Student: The target is a periplasmic protein from Gammaproteobacteria: MKKLIAIIALLGFVSFAQANDSFVVNAKFYDDKNLIGSPTLVVNSNEEASVSVDNSYSFALTVTPIDDSTVSLATDLKLGGKHMAPSLVVELGKEASINLDGKELSVLVSKSIS

The starting design is an antibody Fv: VH: QVQLVQSGAEVKKPGSSVKVSCKASGGTLYDSLVSWVRQAPGQGLEYLGYIVVKSDLTNYNEKFKGRVTITADKSTSTAYMELSSLRSEDTAVYYCARRRYRTPGRPGNEEVWGQGTMVTVSS VL: DVVMTQSPLSLPVTLGQPASISCRSSQSLDISDGNTRLNWFQQRPGQSPRRLIYKVSNRDSGVPDRFSGSGSGTDFTLKISRVEAEDVGVYYCMQTLFLPFTFGQGTKLEIK

The predicted pose of the binder on its target:
């Protein structure tokens, strides 16, 4: 099995020269309690990042800050012949797992250092 | 204590736009997430979207398919919601609601609502 | 979108009696970080909505302790231990885990 970790370092900014936040996202995908993939992605605020593994999964996400400890995630997951696109609100630094029709998406979102 | 004061009632024709304001009094919106919710007459509540005022980042309910725009003016502590291509089904009371950011030393998850703005869409 | 279904839609209650409102979500709101984002709102006649309860069971400031919330997964309940005249209004559950955020259709509480 091949696991591909896509690291996207993107320099984003707002017009008044404030630096965009970056995040490290550790994701895990389970299908009927079997771990299928566990990619780590580095993403800039409000910019999509993606990873795919042939014949296994594809995963895309966008992280948007809400406050100092909370972000929104827009996700797109193709896993086991199913396509799911949950968008949800999670806390930074805490692993958050949700179950959708026997498939589990777990994410840990941390603010990237510098 | 922050209060949210919304702009007055409006009567609009189909196909036009409306922009509702929501001004913070007794505080600032800078440290806030501001949400917009509507209620058609005799109906329940429907979420439109939010803005993170500090960063201007927004989230919209896709049901409105780009007809809704939420903005904020930090200098006047005022949030705005604009709804374009108005239809008779858009007749509703429009509310703003504010939640202050949780930060170190401020554990509260305070939520305050504006008084509502009636928007009537009729020919 | 997550559909929130309340029951009953109409709830006549005698003063001083308990009331209970059910809210069911179309998908589980369980999240392992311990922050189940299910909220309850009250809208008195002619007024703006007011949040009563956040994260299933936490009362907002100034909300009387006769209001309590419970539940997990897809099933949530708001209870009023002793209904008072000021409790007349419409009650909404709201999930704020999945975007877009969604409300239940409302439960109208009336004093008989």
């Amino acid at each position: 099995m091949k696991k591909l970790i896509a690291i996207i370092a993107l320099l984003g900014f707002v017009s008044f020269a404030q630096a965009n936040d970056s995040f490290v996202v550790n994701a895990k995908f389970y299908d009927d309690k079997n771990l299928i993939g566990s990619p780590t992605l580095v993403v800039n605020s409000n910019e999509e990042a993606s990873v795919s593994v042939d014949n296994s999964y594809s995963f895309a996400l966008t992280v948007t800050p809400i406050d100092d400890s909370t972000v929104s995630l827009a996700t797109d997951l193709k896993l086991g012949g199913k396509h799911m696109a949950p968008s949800l609100v999670v806390e930074l630094g805490k692993e958050a797992s949700i179950n959708l029709d026997g498939k589990e998406l777990s994410v840990l979102v941390s603010k990237s250092i510098s | 204590q922050v209060q949210l004061v919304q702009s007055g009632a409006e009567v609009k024709k189909p196909g036009s736009s409306v922009k509702v304001s929501c001004k913070a009094s007794g505080g600032t919106l800078y440290d806030s997430l501001v949400s917009w919710v509507r209620q058609a007459p005799g109906q329940g509540l429907e979420y439109l979207g939010y803005i993170v005022v500090k960063s201007d980042l927004t989230n919209y309910n896709e049901k409105f398919k780009g007809r809704v725009t939420i903005t904020a003016d930090k200098s006047t502590s005022t949030a705005y919601m604009e709804l374009s291509s108005l239809r008779s089904e858009d007749t509703a009371v429009y509310y703003c609601a504010r939640r202050r950011y949780r930060t170190p030393g401020r554990p509260g998850n305070e939520e305050v609502w504006g008084q509502g703005t009636m928007v009537t869409v009729s020919s | 979108d997550v559909v929130m279904t309340q029951s009953p839609l109409s709830l006549p209650v005698t003063l001083g009696q308990p009331a209970s409102i059910s809210c069911r979500s179309s998908q589980s709101l369980d999240i392992s970080d311990g922050n189940t984002r299910l909220n309850w709102f009250q809208q008195r006649p002619g007024q703006s909505p007011r949040r009563l309860i956040y994260k299933v069971s936490n009362r907002d400031s100034g909300v009387p302790d006769r209001f309590s919330g419970s539940g997990s997964g897809t099933d949530f309940t708001l209870k009023i231990s002793r209904v008072e005249a000021e409790d007349v209004g419409v009650y909404y559950c709201m999930q704020t885990l999945f975007l877009p955020f969604t409300f239940g259709q409302g439960t109208k509480l009336e004093i008989k």

How does it sit?

Tutor: Binder residues carry H: or L: for the heavy or light chain, each numbered sequentially, and target residues have no prefix. CDR-L3 pairs backbone to backbone with a target strand at S87 and V89, while CDR-L1 reaches E91 and the stretch from K94 to I98. The heavy chain covers I66, D67 and their surroundings. All structures and binding effects here are computed estimates that only experiments could confirm.

Student: L:L97 in CDR-L3 rests against L88 and pairs with the V89 backbone. What is your best estimate: does L:L97T strengthen, weaken or preserve binding?

Tutor: Strengthens it greatly, by this estimate, so this mutant becomes the template. Threonine keeps the pairing but gives up L88. L:I31 now meets L88 and pairs with the S97 backbone, and L:S32 gains a hydrogen bond to S97. The smaller, strand-friendly residue may let CDR-L1 settle closer.

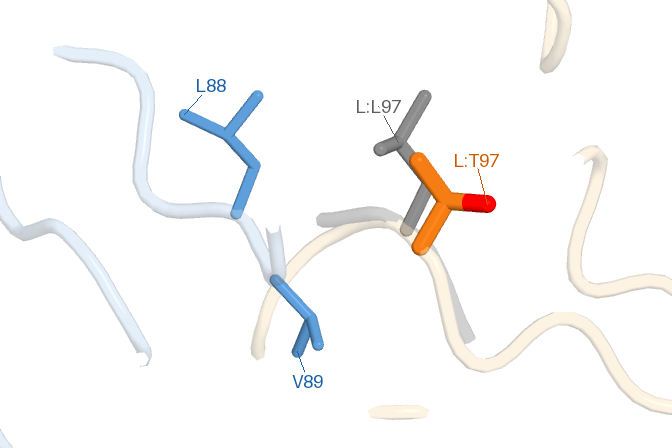
L:L97T beside L88 and V89, with the old side chain gray, the new one orange and target residues blue. Here and below, any dashes link polar atoms that lie close in one sampled model; some don't hold up in repeat predictions, and the text doesn't count them.

Student: L:R37 starts out lying against V89 and hydrogen-bonding to its backbone. Suppose someone swaps in L:R37Y. Is that an upgrade?

Tutor: No, a large predicted downgrade. The mutant cannot be placed reliably, so its contacts are unknown. A rigid, neutral ring probably cannot replace a flexible positive side chain near acidic E91.

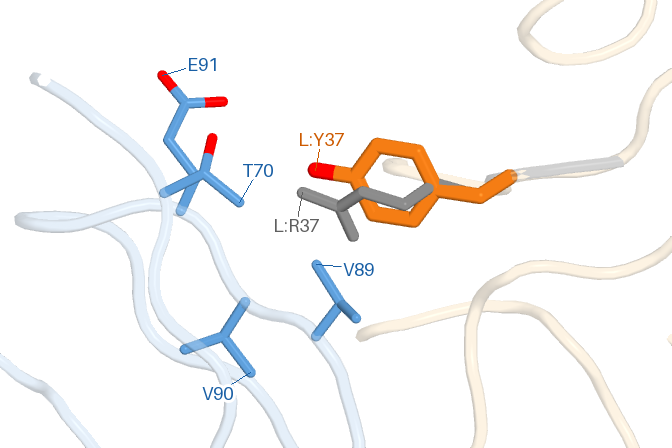
L:R37Y laid onto the template's pose, near T70, V89, V90 and E91.

Student: L:I31 touches L88 and A96 while pairing with S97. Does L:I31Y weaken the interaction?

Tutor: Yes, severely in the prediction, which finds no dependable binding arrangement. Tyrosine is likely too bulky for this hydrophobic spot beside paired backbones.

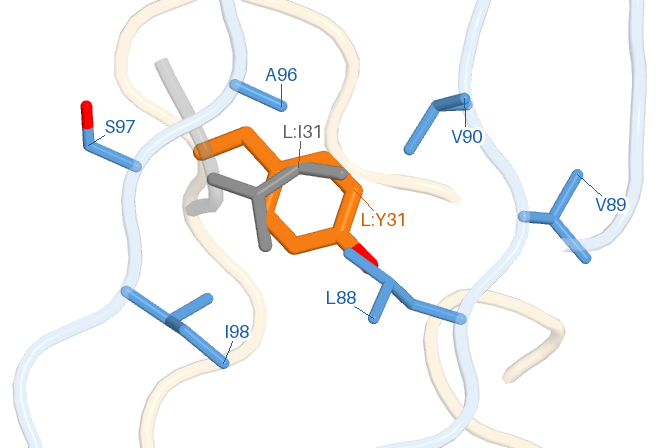
L:I31Y among L88, A96, S97 and I98.

Student: H:L33 in CDR-H1 only grazes I66. Would ordering H:L33G give me a better binder?

Tutor: No, a far worse one is expected, with its position on the target unresolved. That faint contact doesn't explain it. Perhaps leucine supports the neighboring loops and glycine loosens them.

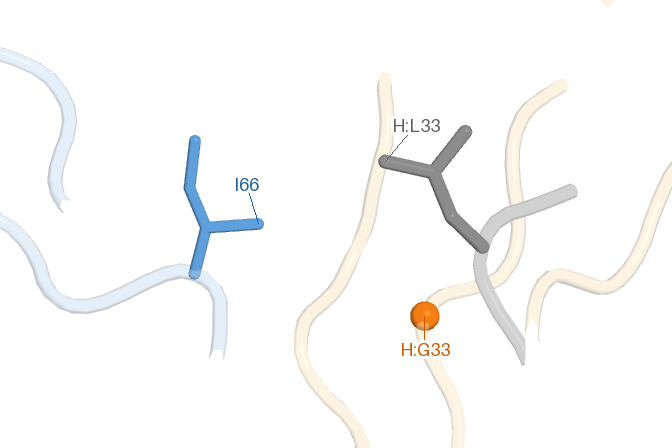
H:L33G next to I66.

Student: L:L99 leans on S87 and pairs with its backbone. Briefly: L:L99Y and binding?

Tutor: Impairs it badly, as modelled, and no trustworthy complex emerges. The larger ring may keep the backbones from lining up.

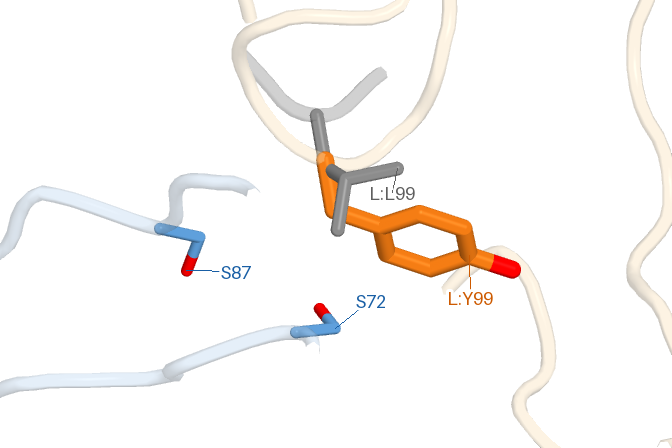
L:L99Y near S72 and S87.

Student: L:N35 in CDR-L1 hydrogen-bonds to E91. Before I put L:N35D on the order sheet, does it hurt binding?

Tutor: No, it is actually predicted to help, and it joins the template. Aspartate sits against E91 despite their like charges, but L:R37 and L:K55 now form salt bridges with E91. L:D33 trades its bonds to the E91 and E95 backbones for one to K94, and L:S32 loses a bond to S97. The new salt bridges plausibly outweigh the repulsion.

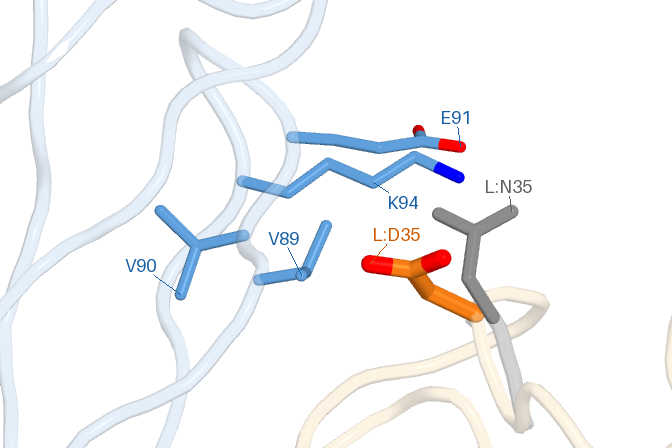
L:N35D with V89, V90, E91 and K94.

Student: H:R102 in CDR-H3 has a hydrogen bond to S69 and a salt bridge with E91. Would you estimate that H:R102P strengthens, weakens or preserves binding?

Tutor: Preserves it, by this estimate, and the template stays. Proline makes no lasting contact, and the salt bridge from H:R99 to D67 disappears too. These polar links may gain little over contact with water.

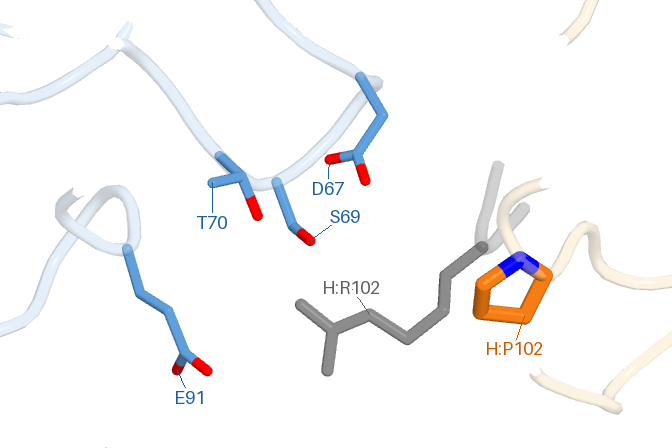
H:R102P near D67, S69, T70 and E91.

Student: H:P104 just brushes D68. Would swapping in H:P104A be an upgrade?

Tutor: No, more of a wash in the prediction, so proline stays. Alanine has no persistent target contact, and the loop seems not to need proline's rigidity here.

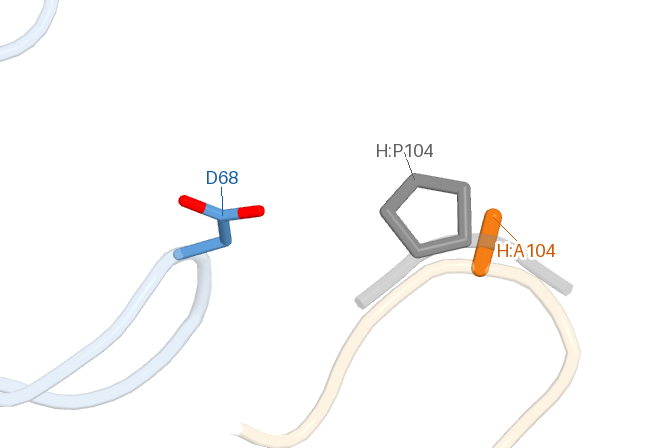
H:P104A beside D68.

Student: H:T103 also hardly reaches D68. Does H:T103K weaken the interaction?

Tutor: No, the computed interaction is essentially unaffected, and threonine remains. Lysine finds no stable partner, probably staying in solvent despite the nearby acid.

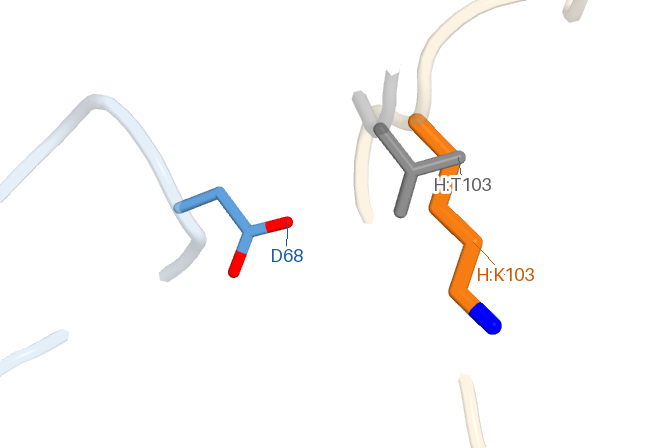
H:T103K beside D68.

Student: H:Y50 in CDR-H2 covers I66, and L:I31 still meets L88, A96 and S97. Would ordering H:Y50L with L:I31Y give me a better binder?

Tutor: No, a much worse one by prediction, without a reliable placement. L:I31Y does similar damage alone and could account for this, so the effect of H:Y50L is unknown.

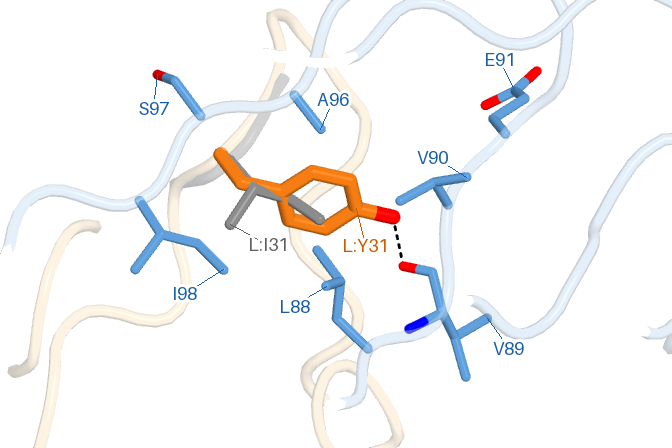
L:I31Y, from the double mutant, near L88, E91, A96, S97 and I98.

Student: L:F98 nestles against L88 and I98. Briefly: L:F98L and binding?

Tutor: Impairs it, as computed. Leucine reaches both residues and L:S32 picks up A96, but the salt bridges from L:R37 to E91 and H:R99 to D67 go. The broad ring probably fills this hydrophobic patch better.

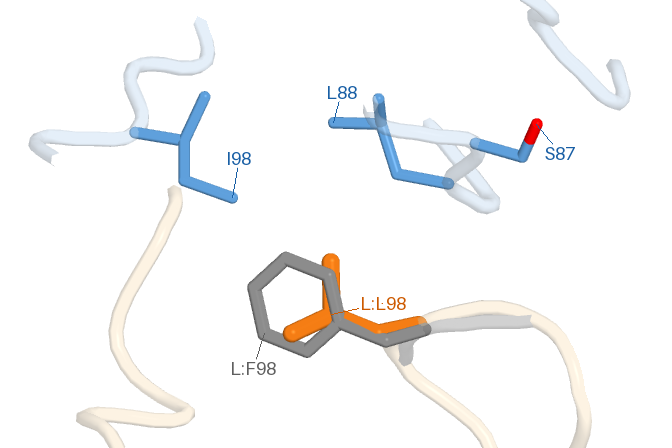
L:F98L with S87, L88 and I98, the template laid onto the mutant's pose.

Student: L:D30 only skims S97. Before I order L:D30N, does it hurt binding?

Tutor: No, it's predicted to be essentially neutral, and it isn't kept. Asparagine skims S97 too, while H:Y101 slips off I66. Charge seems unimportant at this edge of CDR-L1.

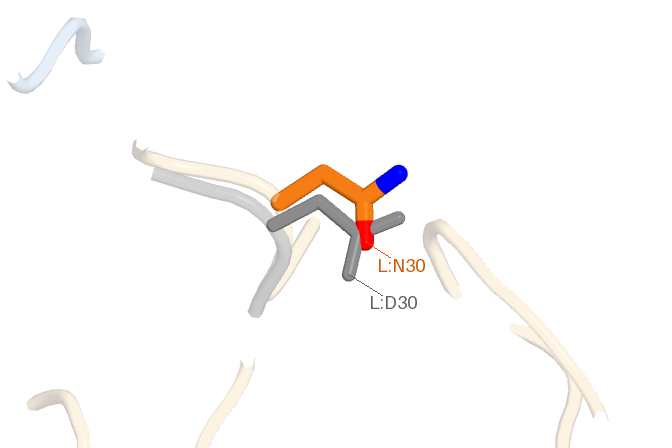
L:D30N, with no target residue close enough to draw.

Student: L:D35 sits against E91, and L:F101 against V89. By your estimate, does L:D35E with L:F101M strengthen, weaken or preserve binding?

Tutor: Weakens it, by this estimate. Glutamate stays by E91 and adds a salt bridge to K94, but the links from L:K55 to E91 and L:D33 to K94 vanish. Methionine lets go of V89, although L:R37 and L:L99 gain contacts there. Either the disturbed polar network or the missing ring could be responsible.

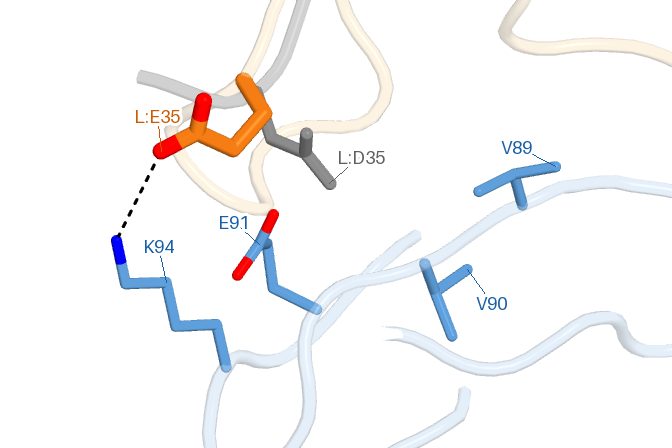
L:D35E with V89, V90, E91 and K94.

Student: H:L57 lies against N46 and T64. H:Y101 touches I66 and D67 and hydrogen-bonds to the I66 backbone. Suppose someone swaps in H:L57D and H:Y101L. An upgrade?

Tutor: Yes, a predicted upgrade, and both enter the template. Aspartate keeps T64 and hydrogen-bonds to N46. Leucine retains I66 and D67 without the backbone bond, and H:R102 closes on D67 as H:R99 loses its salt bridge there. Aspartate may suit its polar neighbors and leucine may let CDR-H3 settle, but neither can be credited alone.

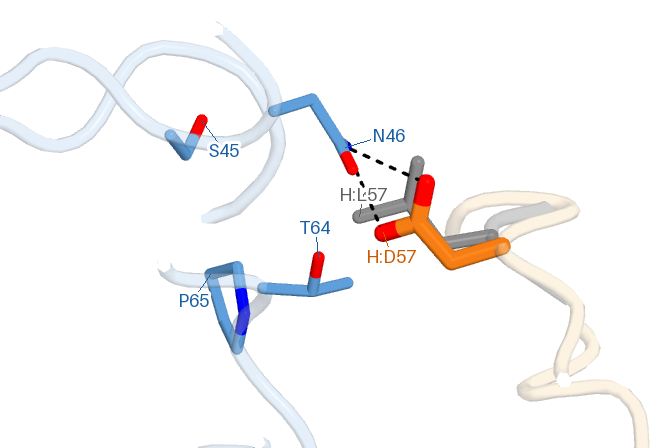
H:L57D near S45, N46, T64 and P65.

Student: H:R102 now presses on D67 with a backbone hydrogen bond, forms salt bridges with D67 and E91, and bonds to S69 and T70. Does H:R102P weaken the interaction in this template?

Tutor: No, the modelled interaction is essentially unaffected, and arginine stays. Proline merely rests against D67, suggesting again that arginine's polar contacts add little net benefit.

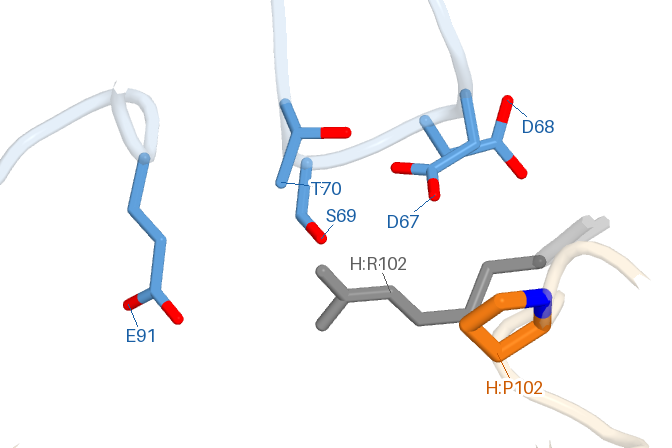
H:R102P among D67, D68, S69, T70 and E91.

Student: H:L101 lies over I66 and D67. Would ordering H:L101H give me a better binder?

Tutor: No, a worse one is expected. Histidine touches D67 and bonds to the I66 backbone, but no longer packs against I66, and H:R102 loses its packing with D67. Tyrosine and leucine can both cover I66, so hydrophobic contact may matter more here than the hydrogen bond.

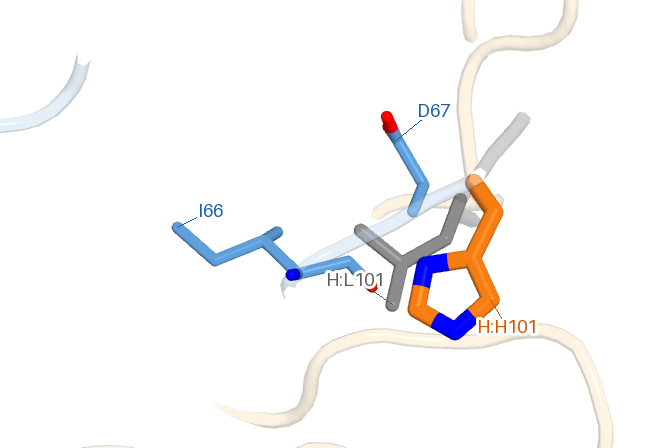
H:L101H beside I66 and D67.

Student: Which design comes out best overall?

Tutor: The template carrying L:L97T, L:N35D, H:L57D and H:Y101L, which has a confidently modelled interface and is predicted to bind far better than the start: VH: QVQLVQSGAEVKKPGSSVKVSCKASGGTLYDSLVSWVRQAPGQGLEYLGYIVVKSDDTNYNEKFKGRVTITADKSTSTAYMELSSLRSEDTAVYYCARRRLRTPGRPGNEEVWGQGTMVTVSS VL: DVVMTQSPLSLPVTLGQPASISCRSSQSLDISDGDTRLNWFQQRPGQSPRRLIYKVSNRDSGVPDRFSGSGSGTDFTLKISRVEAEDVGVYYCMQTTFLPFTFGQGTKLEIK

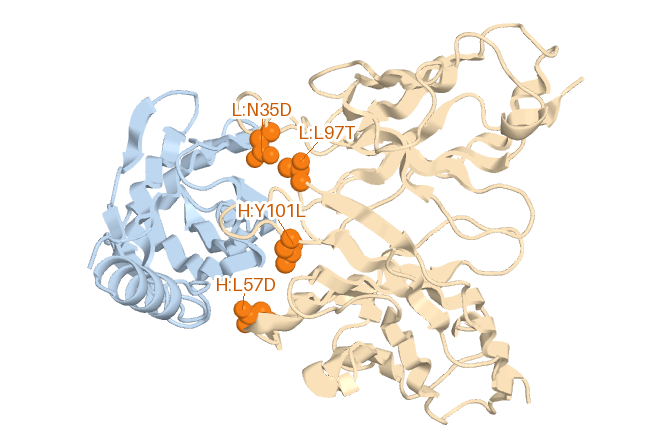
The whole final complex, with the target pale blue, the binder pale orange and side chains that differ from the start as orange spheres.

Student: So what does this target want from a binder?

Tutor: The predictions favor a light chain that pairs backbones with S87, V89 and S97, using leucine at L:99, compact threonine at L:97 and isoleucine at L:31. They favor phenylalanine at L:98 over L88 and I98, and possibly at L:101 over V89. Around E91, they prefer positive L:R37 and L:K55 alongside aspartate at L:35. On the heavy chain, they favor aspartate at H:57 by N46 together with leucine at H:101 over I66.

They argue against tyrosine at L:31, L:37 or L:99, glycine at H:33, leucine at L:98 and histidine at H:101. L:30 and H:102 through H:104 appear tolerant of the mutations tried, even where a side chain looks richly connected.